# Mutations of a nanobody against bacterial holo-[acyl-carrier-protein] synthase

The target is bacterial holo-[acyl-carrier-protein] synthase: MLDIEIKGTGIDIIEVSRVNRLIDKYGDDFISKVFTENEWRYCSSKSNPSIHLSLRIAAKEAVAKALGWQKHSIPWKDIEYNVDDEVPKVILNGRLKALAVERGIHKIIVSGTHSKEYAVCNAIAVSK

The starting binder is a nanobody, numbered sequentially rather than by an antibody scheme: EVQLVESGGGLVQAGGSLRLSCVASGIDFGDYLMAWYRQPPGNERDWVATIFTGLTLYADSVKGRFTVSRDNAKNTLYLQMNSLEPEDTATYYCWDDESEIWGQGTLVTVSS

Backbone model:
Amino acid sequence: MLDIEIKGTGIDIIEVSRVNRLIDKYGDDFISKVFTENEWRYCSSKSNPSIHLSLRIAAKEAVAKALGWQKHSIPWKDIEYNVDDEVPKVILNGRLKALAVERGIHKIIVSGTHSKEYAVCNAIAVSK
Amino acid sequence: EVQLVESGGGLVQAGGSLRLSCVASGIDFGDYLMAWYRQPPGNERDWVATIFTGLTLYADSVKGRFTVSRDNAKNTLYLQMNSLEPEDTATYYCWDDESEIWGQGTLVTVSS
């Protein structure tokens, strides 16, 4: 029998056009508040950065939900969606890492996908 | 029909606080982009704050003093304004990105 407990789940969907509007209106103020340097470097290297940025927002929202974050503002840069090893991983820092430790969460499993118009990501917070 | 109604404005002395409300009808806020703008007397309308899902963004002139929030159950957007300065005197407007609709505004006067 597997000795793994699901501690929470989250899912989020983001319309790419809304992210385009945020970029157009707020530029670097939006980018620097939401994305880590690694995330920006990766996404800006793609032919359509907005799709990949939208996926990061969906991932951060899904992860926050899976952790049970209940405050109105997510510490966005404390969640990094990392693809260096060809499989998406979540790196937690700061207050969200502290919350994960408090709740006995050892790993967060994420899966994300996108189309031209939407990005979606789910997150499963697990013990062990 | 989408309508936005601002309230909570008034006269306040410098250093004081006010909380503005914007109640929407004809839409559900959900996670949509909403914003506060202000128009000082005789001047152009300036951006103040934006909320999109859990993301909040602020103009430099109000960072640390103003907080935007919303209550989706009440379909209401809020602007908590602290440490008010005379330069904050303006008519404050609520804006909804989806409908591209403005409210009618609420006047805030900060006296020295």

All structures and binding outcomes described here are computed predictions, and none has been measured.

1. The double mutation Y32->R and L33->E makes predicted binding about the same as that of the starting design, the initial reference. These CDR1 positions give up their packing against target R18 and L22. Binder E33 instead forms salt bridges with target R18 and K25 and a hydrogen bond to Y26, while binder E98 loses its bridge to R18 and binder D97 its packing on target R21. Gains and losses appear to cancel, and neither mutation is kept.

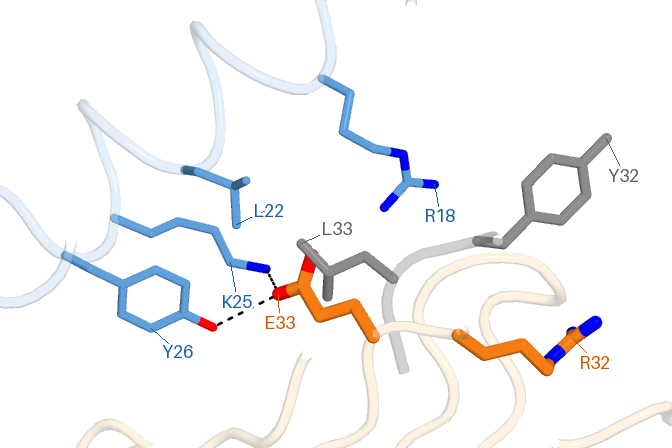
L33->E and Y32->R are shown with old side chains in gray, new ones in orange, and target R18, L22, K25 and Y26 in blue. Here and below, any dashes link polar atoms that lie close in one sampled model; some don't hold up in repeat predictions, and the text doesn't count them.

2. For Y32->E with F52->G, predicted binding is lower. In the reference both aromatic rings lie against target R18, and F52, in CDR2, also covers target L22. The mutant has no reliable modelled placement, so removal of these packing surfaces is only a likely explanation. The reference stands.

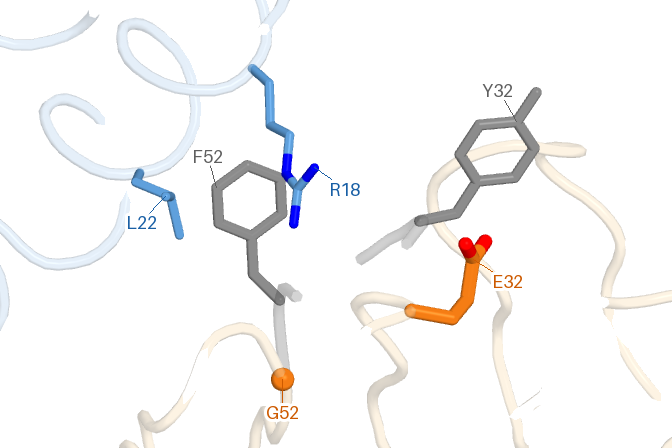
F52->G and Y32->E are shown beside target R18 and L22.

3. With L55->K, predicted binding goes down. Binder L55, in CDR2, sits among target F30, K33, V34 and W76. The mutant cannot be placed with confidence, but lysine would bring a charge into a largely nonpolar pocket, next to another lysine. Leucine is retained.

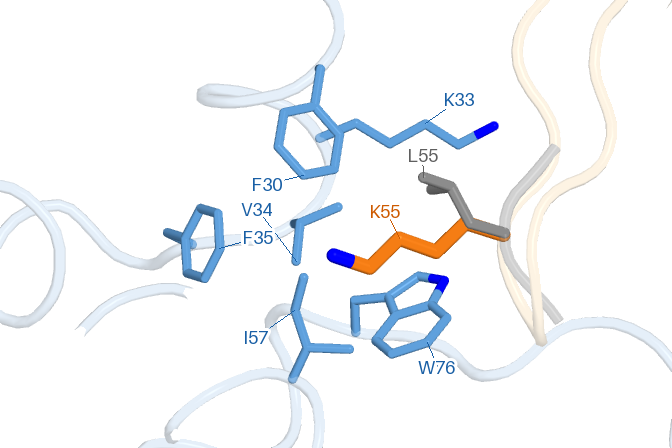
L55->K is overlaid on the reference pose among target F30, K33, V34 and W76.

4. D97->W makes predicted binding weaker. Binder D97, in CDR3, rests against target R21 and forms a salt bridge with it. Tryptophan cannot supply that charge pairing and is much larger. Either could explain the loss, though the mutant's contacts are uncertain, and aspartate stays.

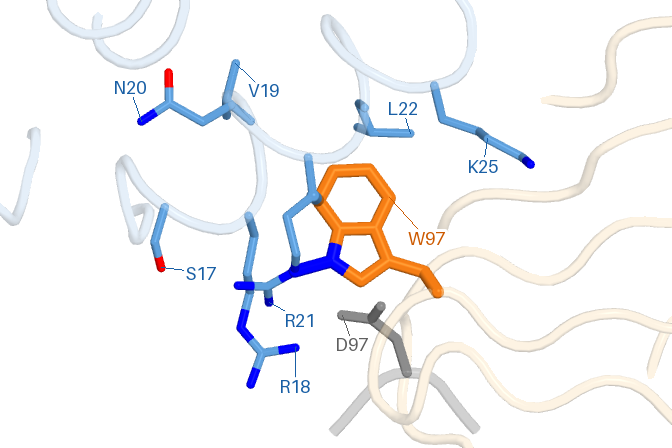
D97->W is shown near target R18, R21, L22 and K25.

5. For L55->F with L57->V, modelled binding is lower. Binder L55 occupies the pocket around target V34 and W76, while its CDR2 neighbour L57 lies on target Y26 and F30. No dependable pose emerges. Phenylalanine may crowd the pocket, or valine may fall short of the rings, and both mutations are dropped.

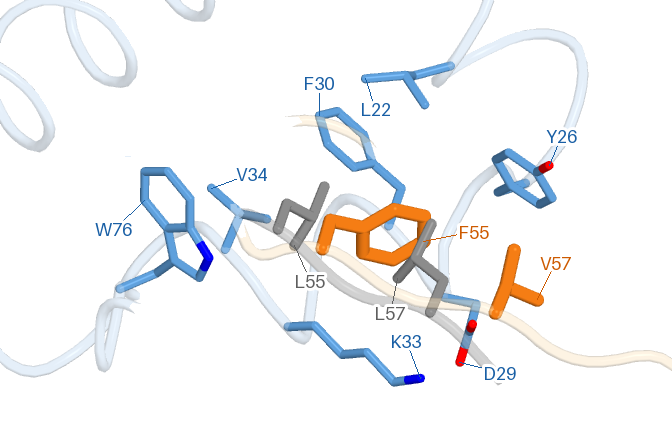
L55->F and L57->V are shown with target Y26, F30, K33, V34 and W76.

6. When G54->A is paired with L57->G, expected binding goes down. Binder G54, in CDR2, only grazes target E61, H72, S73, I74 and W76, whereas binder L57 packs against target Y26 and F30. Glycine at 57 removes that side chain and may loosen the backbone. The mutant's placement is unresolved, the two effects cannot be separated, and the reference is unchanged.

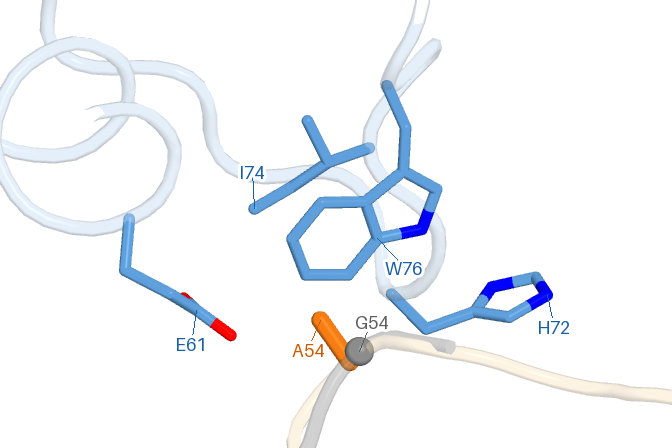
G54->A is overlaid on the reference pose near target E61, H72, I74 and W76.

7. L57->M makes predicted binding essentially no different. Methionine lies against target Y26 and F30 just as leucine does, suggesting that this surface accepts another flexible, nonpolar side chain of similar size. The reference keeps leucine.

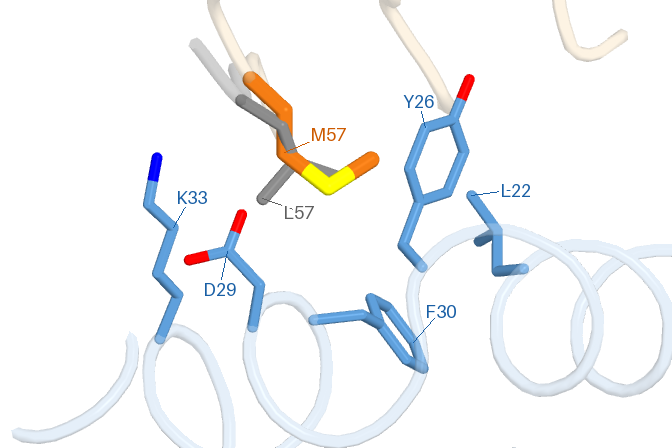
L57->M is shown beside target Y26 and F30.

8. For Y32->R with G54->A, predicted binding is much higher. Where glycine made only glancing contact, binder A54 packs against target I74 and W76, and its backbone hydrogen-bonds to target E61. Binder R32 retains little of the tyrosine's contact with target R18, but binder D31 gains a backbone hydrogen bond to that arginine. A methyl group filling a small nonpolar gap is a plausible contribution, although neither mutation is tested alone. This mutant becomes the reference.

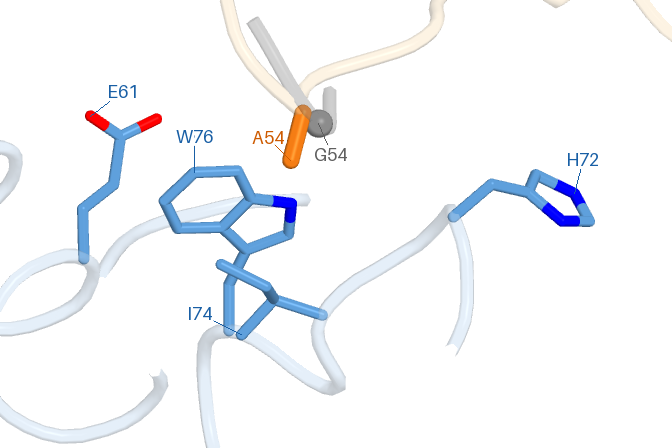
G54->A is shown with target E61, H72, I74 and W76.

9. With R32->D and L57->R, predicted binding goes down sharply. Binder R32 has little direct contact to lose, merely brushing target R18, but binder L57 covers target Y26 and F30. Arginine there would put a positive charge on a nonpolar patch near target K33. Without a trustworthy pose this remains an inference, and neither mutation is retained.

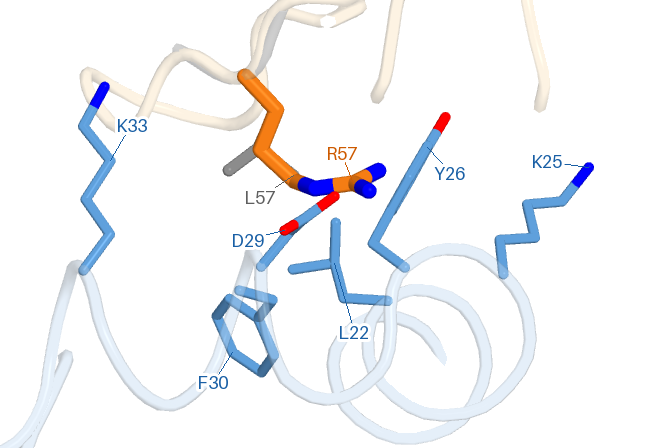
L57->R is overlaid on the reference pose near target Y26, D29, F30 and K33.

10. Combining L57->Y and E98->Y makes modelled binding much weaker. Tyrosine at 57 may be too bulky for leucine's place on target Y26 and F30, and replacing E98 in CDR3 removes the charge that pairs with target R18. The mutant's own contacts cannot be established, and the reference stands.

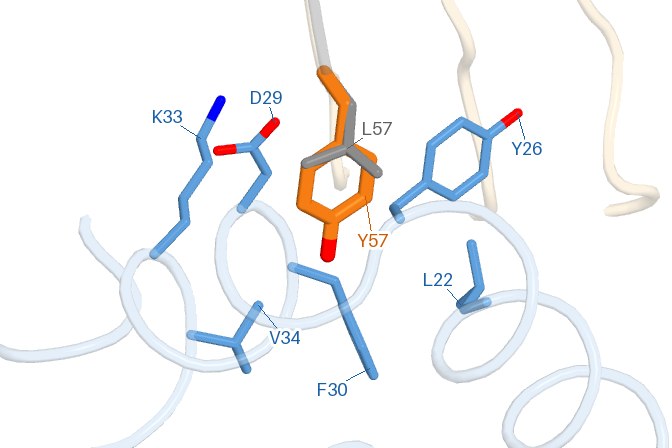
L57->Y is overlaid on the reference pose beside target Y26, F30 and K33.

11. For D31->G with F52->Y, predicted binding is higher. Binder Y52 preserves the packing on target R18 and L22 but not the phenylalanine's contact with I14. In CDR1, G31 only skims target R18, where D31 made a backbone hydrogen bond. These contacts do not explain the gain. Relief of repulsion is possible, since binder D31 lies near target D12 in the starting design. Both mutations enter the reference.

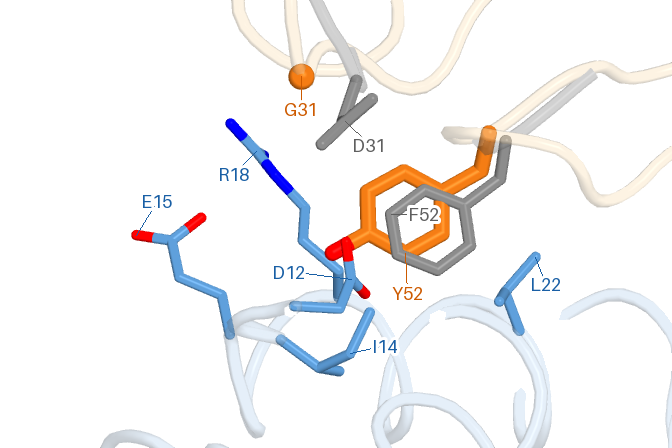
F52->Y and D31->G are shown with target D12, I14, R18 and L22.

12. With L33->I, expected binding goes up. Leucine at this CDR1 position packs against target L22, whereas isoleucine reaches both L22 and R18, although binder L55 loses its own contact with L22. Branching closer to the backbone may fit this face of the helix better while keeping it covered by a nonpolar group. Isoleucine is carried forward.

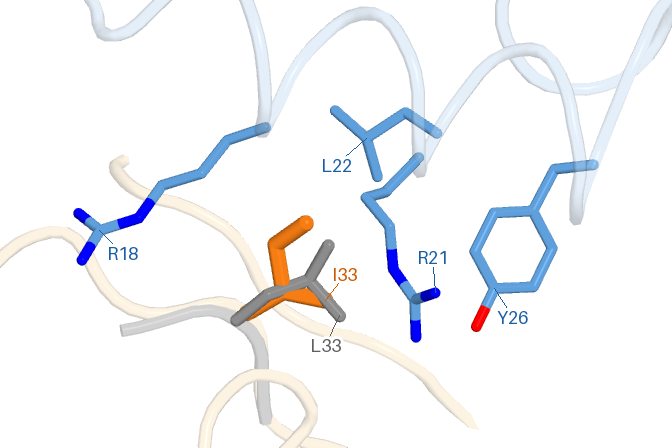
L33->I is shown beside target R18, R21, L22 and Y26.

13. R32->F together with T50->D makes predicted binding much weaker. Binder R32 lies near the like charge of target R18, and binder T50, in CDR2, both touches and hydrogen-bonds to target Y26. The mutant has no well-defined pose. Burying an acid against Y26 may cost more than is gained by removing the repulsion, and both mutations are discarded.

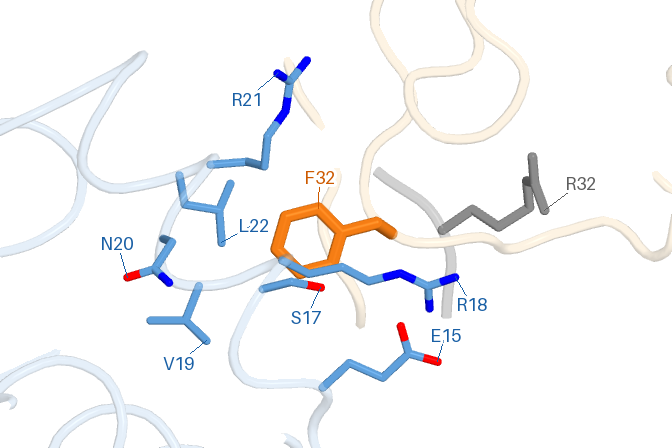
R32->F is overlaid on the reference pose near target E15, R18 and R21.

14. For T50->Q with Y52->Q, computed binding is much lower. Glutamine is longer than the threonine that fits against target Y26, and it lacks the ring that binder Y52 lays over target R18 and L22. Either mismatch could matter, as the new contacts are undetermined. The reference is unchanged.

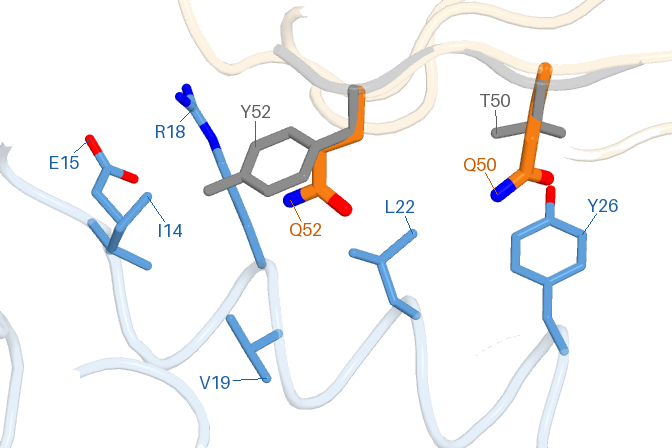
Y52->Q and T50->Q are overlaid on the reference pose with target R18, L22 and Y26.

15. With T50->W and T56->Y, predicted binding goes down steeply. Binder W50 spreads over target L22, Y26 and F30, Y56 meets target H72, and binder L57 gains contact with target K33. However, CDR2 loses the hydrogen bond from T50 to target Y26 and that from the T56 backbone to target K33. Added bulk apparently cannot replace these polar contacts, and both threonines stay.

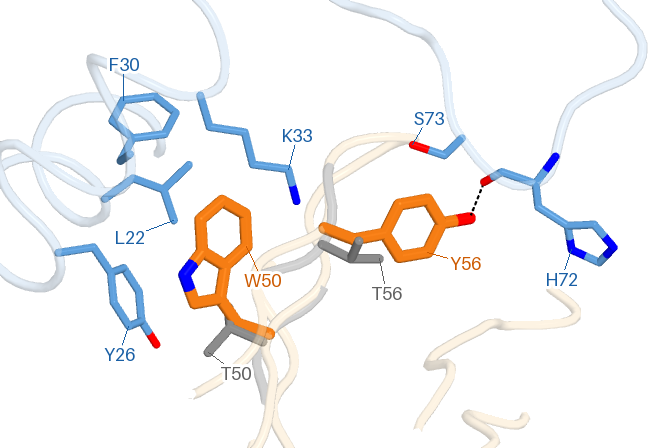
T50->W and T56->Y are shown with target L22, Y26, F30, K33 and H72.

16. L55->I makes predicted binding stronger. Isoleucine keeps leucine's contacts with target F30, V34 and W76, and exchanges target K33 for target I57. Its packing partners are now all hydrophobic, which suggests a better fit to the pocket at the same side-chain size. The mutant becomes the reference.

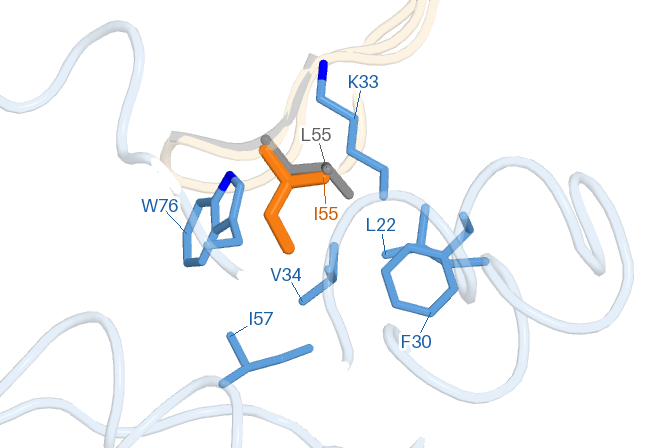
L55->I is shown among target F30, K33, V34, I57 and W76.

17. For Y52->V with W95->Y, modelled binding is lower. Binder V52 still touches target L22 but no longer reaches R18, while position 95 in CDR3 scarcely meets target K25 with either ring. Binder I33 gains contact with target R21. Lost packing at 52 seems the likelier cause, though it is not isolated, and neither mutation is kept.

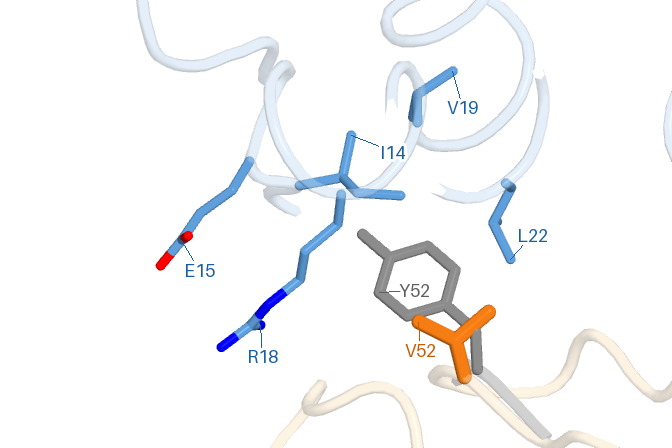
Y52->V is shown near target I14, R18 and L22.

18. With G31->E, predicted binding stays about where it was. In the current reference, binder G31 hydrogen-bonds to target R18 through its backbone, and glutamate does the same. That bond needs no side chain, which may explain the tolerance. Glycine remains.

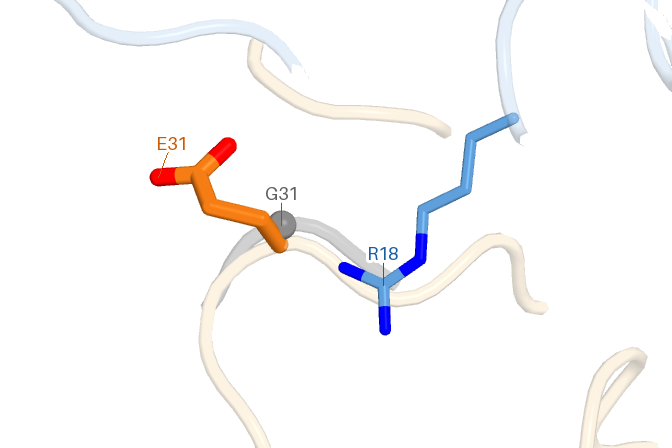
G31->E is shown beside target R18.

The best design carries D31->G, Y32->R, L33->I, F52->Y, G54->A and L55->I, and is predicted to bind far better than the starting nanobody, with a confidently modelled interface.

Its sequence is: EVQLVESGGGLVQAGGSLRLSCVASGIDFGGRIMAWYRQPPGNERDWVATIYTAITLYADSVKGRFTVSRDNAKNTLYLQMNSLEPEDTATYYCWDDESEIWGQGTLVTVSS

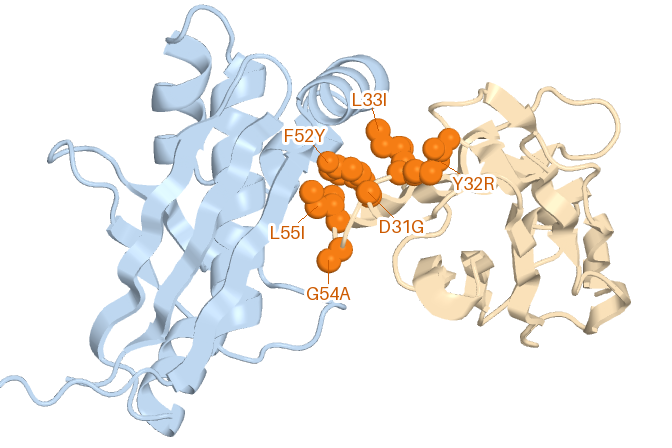
The final complex shows the target in pale blue and the binder in pale orange, with side chains that differ from the start as orange spheres.

Against this target, the predictions favor an interface centred on CDR2, with nonpolar side chains of modest size. These are alanine at binder position 54 against target I74 and W76, isoleucine at 55 in the pocket of target F30, V34, I57 and W76, and leucine or methionine at 57 over target Y26 and F30. Target R18 and L22 are best covered by an aromatic ring at binder position 52 and isoleucine at 33.

Around this core, the favored design keeps hydrogen bonds from binder T50, T53 and T56 to target Y26, E61 and K33, respectively, and salt bridges from binder D97 and E98 to target R21 and R18. Binder position 31 acts through its backbone and accepts glycine or glutamate.

The predictions disfavor lysine at binder position 55 and tryptophan in place of the acid at 97. Less certainly, because the evidence comes from double mutants, they also argue against losing the ring at 52, putting a charged or larger residue at 50, and making 57 small, charged or aromatic.